# Substitutions in a nanobody designed against DNA polymerase V

The starting design is a 113-residue nanobody modelled against a protein chain from gammaproteobacterial DNA polymerase V, with its three CDR loops resting on a surface of strands and loops. All structures and binding outcomes here come from prediction, and none from laboratory measurement.

Target: MQVTLLKPREALSYQPLPLYSSSVPAGFPSPADDYIEDSLDLNEYLIKHPSSTFFARASGLSMVNAGIMDNALLVVDRSIDPQHEDIVIAAVDGELTCKILDKQASVLRAANISFAPIPISEETDCIIQGVVTHVINKLCTRS

Starting binder: EVQLVESGGGVVQPGGSLRLSCVASRINYGLGVMAWYRQTPGNQRDWLATIFWRDSTNYADSVKGRFTVSRDNAKNTVYLQMNSLRPEDTALYYCRDKLYNYWGQGTLVTVSS

Folding the sequences together gives this model.
Amino acid sequence: MQVTLLKPREALSYQPLPLYSSSVPAGFPSPADDYIEDSLDLNEYLIKHPSSTFFARASGLSMVNAGIMDNALLVVDRSIDPQHEDIVIAAVDGELTCKILDKQASVLRAANISFAPIPISEETDCIIQGVVTHVINKLCTRS
Amino acid sequence: EVQLVESGGGVVQPGGSLRLSCVASRINYGLGVMAWYRQTPGNQRDWLATIFWRDSTNYADSVKGRFTVSRDNAKNTVYLQMNSLRPEDTALYYCRDKLYNYWGQGTLVTVSS
């Protein structure tokens, strides 16, 4: 899956918005305002380490079985120690890609059986850029 | 910032042995895919050996059977055991963290009588 890097703004805004809960059992009909349990600022929620976090735009279908759709926004953290089966952004021979890190087989694999794994070898320049912590898929394409 | 420091180089006679060490400092994660290279003046760096997460290894043909790469993850250290050294093994030896492209400063090995 190809990715394009996006820079976060240098100064993050604080915008807490209502966080609604759907865990209340049925039988209490009410519009959404009666179920506000907290507030959520997406910058605080998504960005745990601002100096090491960046965004990437995904392109293609190689990660679809990991829930990453075409044109998804990815939150990536460079400070996280990549673990087996983490989703990573890597530069493979200079091209940025999103893959699953397989430490047992020493490969970068897709979340799609139609795509061959990329071996981590002396012949392939493979540089890890960070661990993907969140995905945001745009479902409604009407701007 | 990760810093790699090689040590253990020196002067040894042909047929001798040396053990090189590469210590990773300021690392906040475990060692990943680590490799050894060497370089003579005026030449490109030559790949020698790689060790992967599960301690599987791969070697260049020029050093197979003579050199052994190993690691101690508790010490964040990678080793290169060099046996049956030859004059053509004289070089500056580097370790590399391949997945993050960090290099050490090198340690000099001289094989001469």

Residues are numbered sequentially along each chain, without an antibody numbering scheme. In CDR1, Y29 lies against target D81. In CDR2, T50 hydrogen-bonds to target E122, beside framework residue W47, while F52, W53 and R54 cover a patch around target S106. CDR3 runs along the target's C126–I128 strand. Each candidate modifies the current lead, initially this design.

## F52E + R54Q

The F52E + R54Q variant should bind far less tightly than the starting design. F52 packs against target S106 and I120, and R54 against Q104, but the candidate has no reliable pose. Glutamate may be a poor replacement for a ring beside nonpolar I120 and acidic E122.

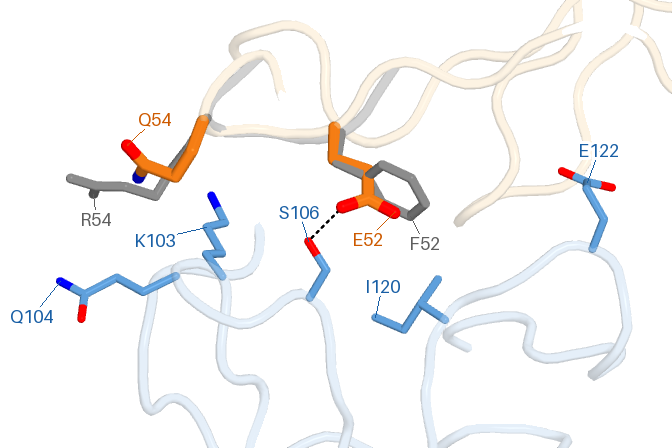
F52E + R54Q near target Q104, S106 and I120, with old side chains gray, new ones orange and target residues blue. Each close-up shows one of several predicted models, with close polar atoms joined by dashes; the text counts only contacts that most of the models share.

## Y29L + G30T

If the binder takes on Y29L + G30T, its engagement will likely be impaired. Leucine keeps the tyrosine's contact with target D81, and T30 adds backbone and side-chain hydrogen bonds to that aspartate, which glycine only grazes. These contacts do not explain the loss.

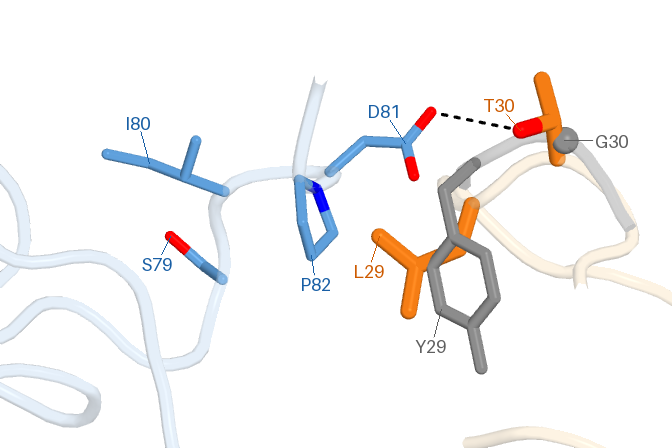
Y29L + G30T beside target D81.

## N28H + Y100V

If N28H + Y100V is made, binding is likely to be poorer. N28 scarcely reaches target D81, whereas Y100 rests on target P82 and I128. The new pose is uncertain, but valine may be too short to cover that nonpolar pair.

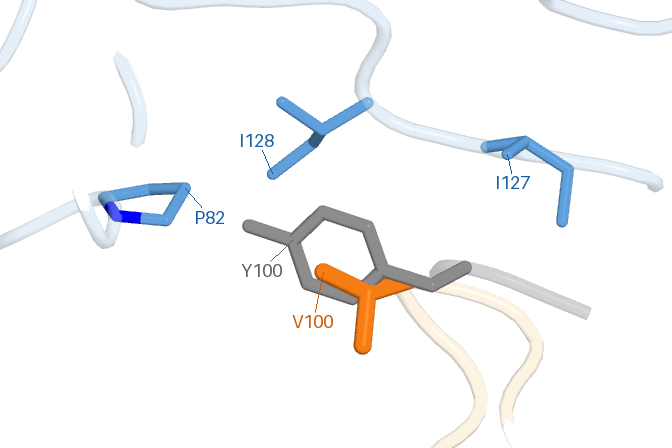
Y100V near target P82 and I128.

## Y29Q + K98W

The predicted effect of Y29Q + K98W on binding is strongly detrimental, and no dependable pose emerges. Besides replacing the ring against target D81, it removes K98, which hydrogen-bonds to the backbone of target S121 and T124. A rigid indole probably cannot mimic that flexible, charged donor.

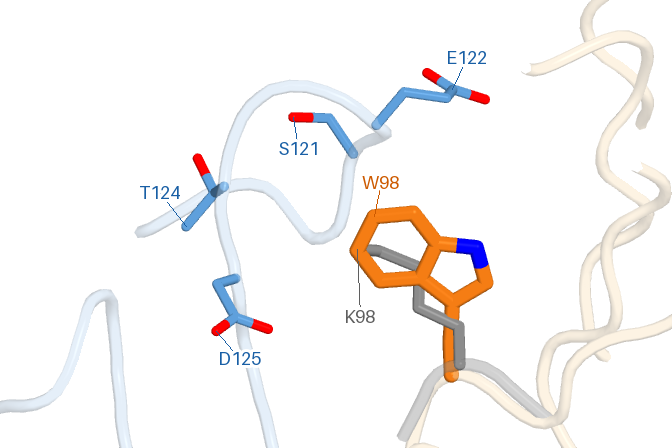
K98W, overlaid on the earlier pose, near target S121 and T124.

## W53Y + L99V

Compared with the current lead, the binder carrying W53Y + L99V shows a large predicted loss of affinity. W53 spans target L101, K103, S106 and I120. L99 touches target I120, C126 and I128 and forms a backbone hydrogen bond with I128. Shrinking both may leave this surface underfilled, though the candidate cannot be placed with confidence.

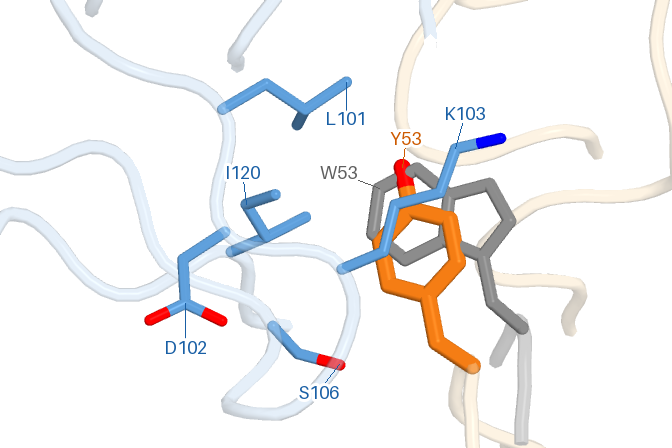
W53Y near target L101, K103, S106 and I120.

## F52Y + L99F

The F52Y + L99F variant should bind more tightly than the current lead. F99 keeps the backbone bond and packing at target I128 while trading I120 and C126 for P82 and L101, a nonpolar patch suited to a phenyl ring. Y52 touches the target only lightly.

Elsewhere, K98 gains a salt bridge and W47 a hydrogen bond with target E122, while K98 loses target T124 and W53 loses S106. Neither substitution can be credited alone, and both are carried forward.

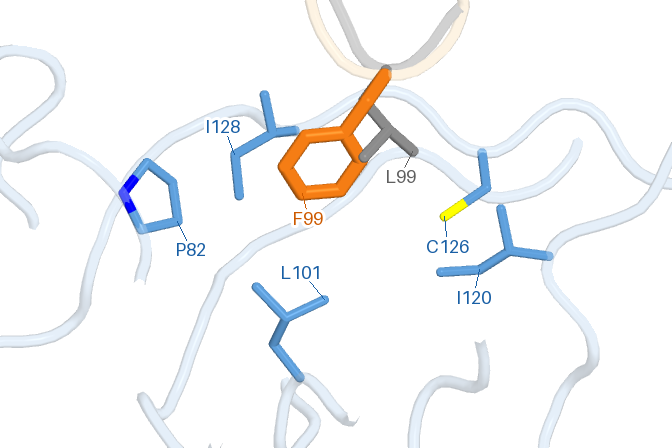
L99F among target P82, L101 and I128.

## T50S + K98I

If the binder takes on T50S + K98I, its engagement will likely be severely impaired. T50 and K98 both hold target E122, and the lysine also bonds to the S121 backbone. The pose is unresolved, but serine retains a hydroxyl whereas isoleucine offers neither charge nor a side-chain donor, making K98I the likelier cause.

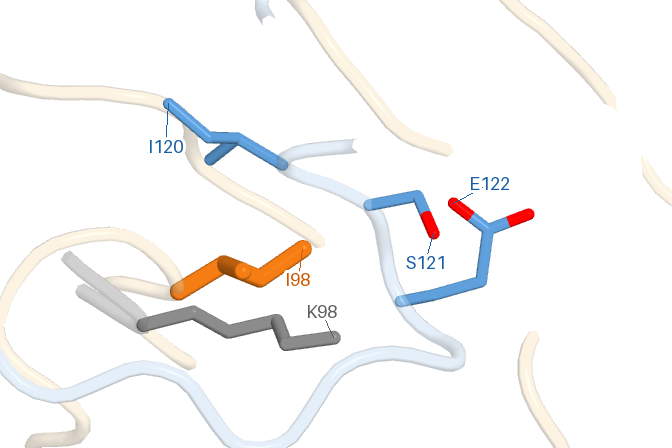
K98I beside target S121 and E122.

## G30S + R54A

If G30S + R54A is made, binding is likely to be better. S30 hydrogen-bonds to target D81 through both backbone and hydroxyl. A54 only brushes target K103 and Q104, and Y52 settles against S121. Since T30 makes similar bonds in a less favored candidate, these alone may not explain the gain; removing a positive charge near target K103 could also help. This becomes the current lead.

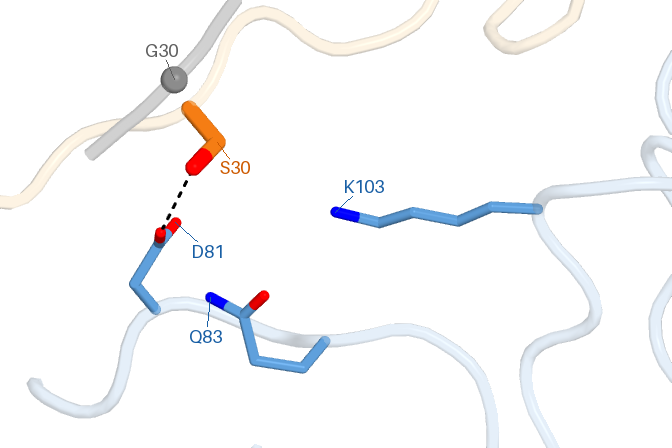
G30S near target D81 and Q83.

## W53Y + N101W

The predicted effect of W53Y + N101W on binding is highly unfavorable, with no trustworthy pose. The smaller ring at 53 may again cover too little of target L101 and I120. Alternatively, tryptophan may crowd the spot where binder N101 meets target I127.

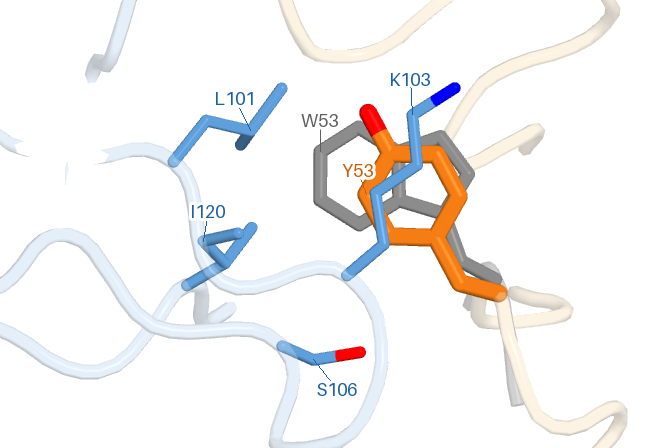
W53Y near target L101, K103 and I120.

## F99Y + Y100I

Compared with the current lead, the binder carrying F99Y + Y100I shows a steep predicted drop in affinity. In the lead, F99 lies among target P82, L101, C126 and I128, and Y100 adds a hydrogen bond to target D81 to its packing. Although the new geometry is uncertain, Y99 would bring a hydroxyl into nonpolar surroundings, and isoleucine lacks the hydroxyl that could reach D81.

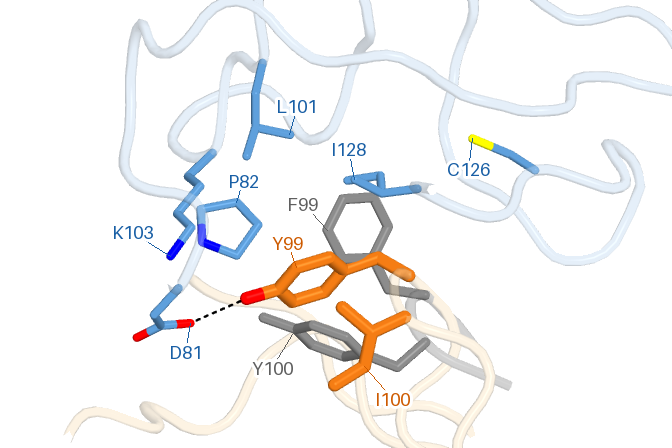
F99Y + Y100I near target D81, P82, L101 and I128.

## N28F + Y29K

The N28F + Y29K variant should bind more tightly than the current lead. Y29 by now hardly touches target D81, whereas K29 packs along S79 and D81 and hydrogen-bonds to the R78 backbone. A long, positive side chain plausibly suits this loop's aspartate and carbonyls. F28 stays as peripheral as the asparagine, though its contribution cannot be excluded, and A54 closes on target Q104. Both substitutions join the lead.

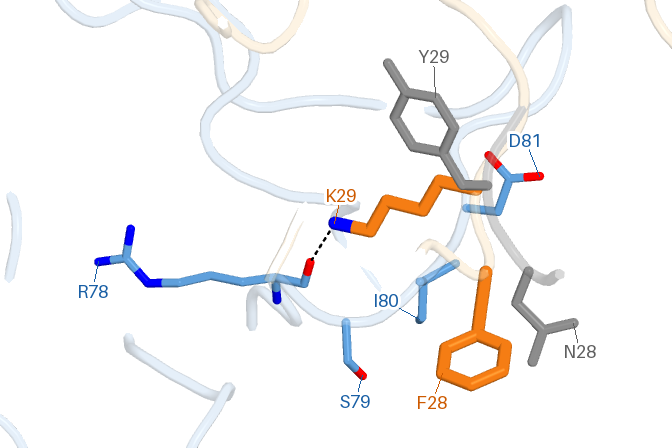
N28F + Y29K beside target R78, S79 and D81.

## K29S + T50I

If the binder takes on K29S + T50I, its engagement will likely be preserved. S29 exchanges the lysine's contacts for a hydrogen bond to target D81, and I50 packs against target E122 without the threonine's hydrogen bond. K98 gains a salt bridge with target D125, while S30 loses its backbone bond to D81 and A54 its packing on Q104. Gains and losses may cancel, and the lead is unchanged.

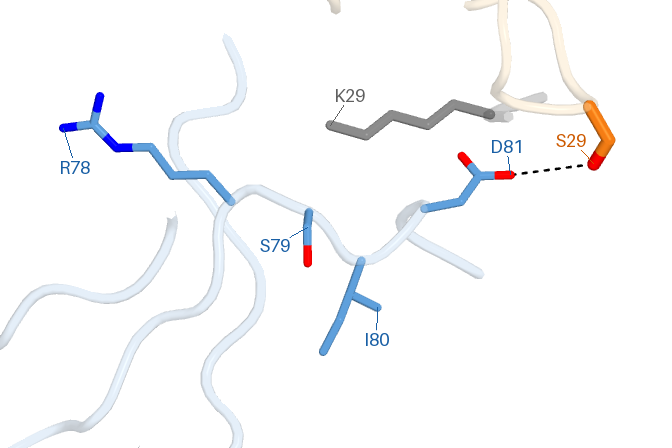
K29S near target R78, S79 and D81.

## W53F + F99Y

If W53F + F99Y is made, binding is likely to be much poorer. The substitutions reduce one ring and add polarity to another, both of which rest on target L101 in the lead. With no credible pose, either could be responsible.

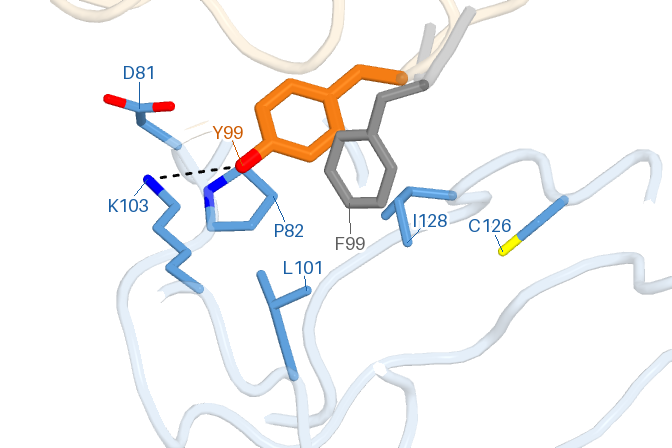
F99Y near target P82, L101 and I128.

## S30G + K98Y

The predicted effect of S30G + K98Y on binding is sharply negative, and placement is unreliable. Glycine removes the hydroxyl bonded to target D81, and tyrosine cannot form the salt bridge with target E122. Earlier leads tolerate G30, which points toward the lost lysine.

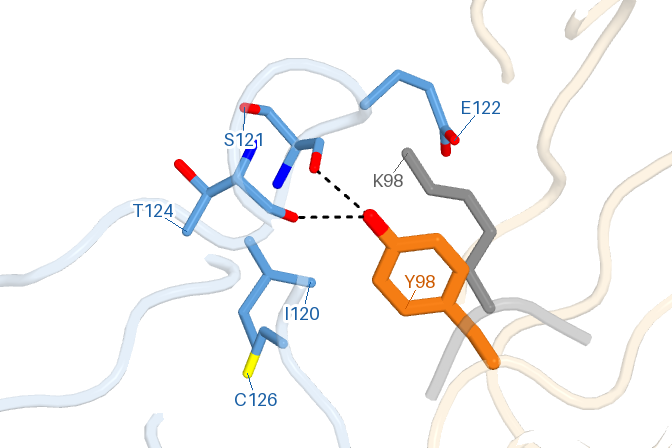
K98Y near target S121 and E122.

## F99Y + N101T

Compared with the current lead, the binder carrying F99Y + N101T shows a major predicted loss of affinity, without a well-defined pose. Threonine alters the contact with target I127, but F99Y now fares badly with three different partners. This suggests that a hydroxyl is poorly accommodated among target P82, L101 and I128.

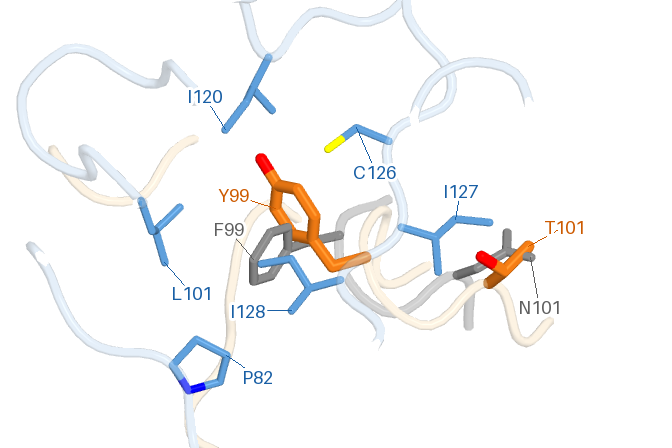
F99Y + N101T near target P82, L101, I127 and I128.

## Y52W + N58D

The Y52W + N58D variant should bind far less tightly than the current lead. In the lead, Y52 packs against target S106 and S121 and hydrogen-bonds to E122, which N58 just reaches. No firm pose is available, but tryptophan may be too bulky, and D58 may repel the glutamate.

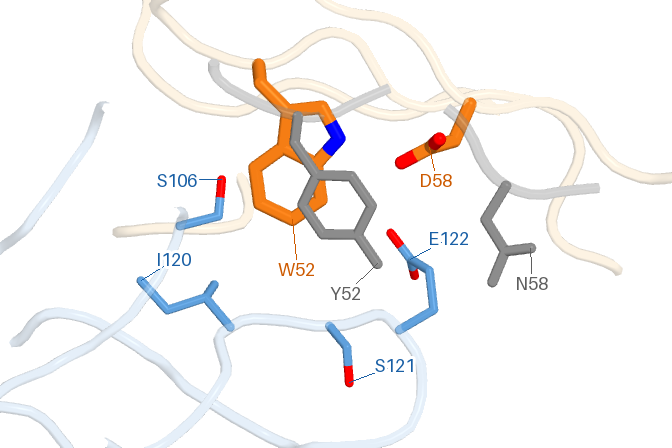
Y52W + N58D near target S106, S121 and E122.

## What the target favors

The best design carries N28F + Y29K + G30S + F52Y + R54A + L99F. It is predicted to bind far better than the start, with a moderately confident interface.

Final binder: EVQLVESGGGVVQPGGSLRLSCVASRIFKSLGVMAWYRQTPGNQRDWLATIYWADSTNYADSVKGRFTVSRDNAKNTVYLQMNSLRPEDTALYYCRDKFYNYWGQGTLVTVSS

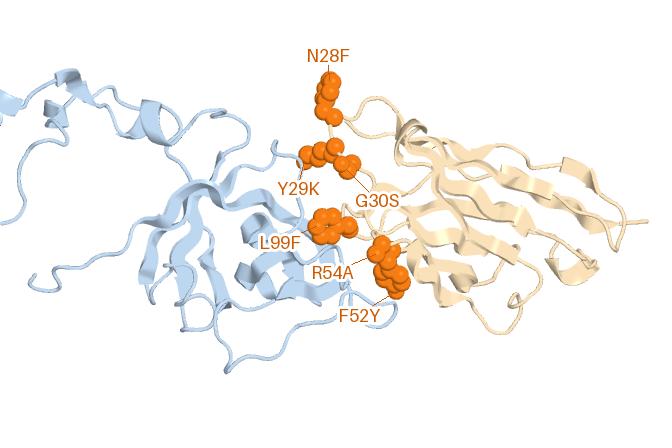
The final complex, with the target pale blue, the binder pale orange and substituted side chains as orange spheres.

Because substitutions come in pairs, single-position preferences remain inferences. The predictions favor large hydrophobic rings at the center: W53 across target L101 and I120, and F99 against target P82, L101 and I128, with its backbone bonded to the I128 strand. Y100 extends this cover and reaches target D81.

Around that center, they favor hydrogen-bond donors facing the target's acidic residues. K98, supported by W47 and Y52, holds E122, while K29 and S30 engage the D81 loop. Positions 29 and 50 appear to allow some variation, and alanine suffices at 54.

The predictions argue against replacing K98 with an uncharged residue, shrinking W53, putting tyrosine at 99 or an aliphatic residue at 100, and placing acidic side chains near target E122.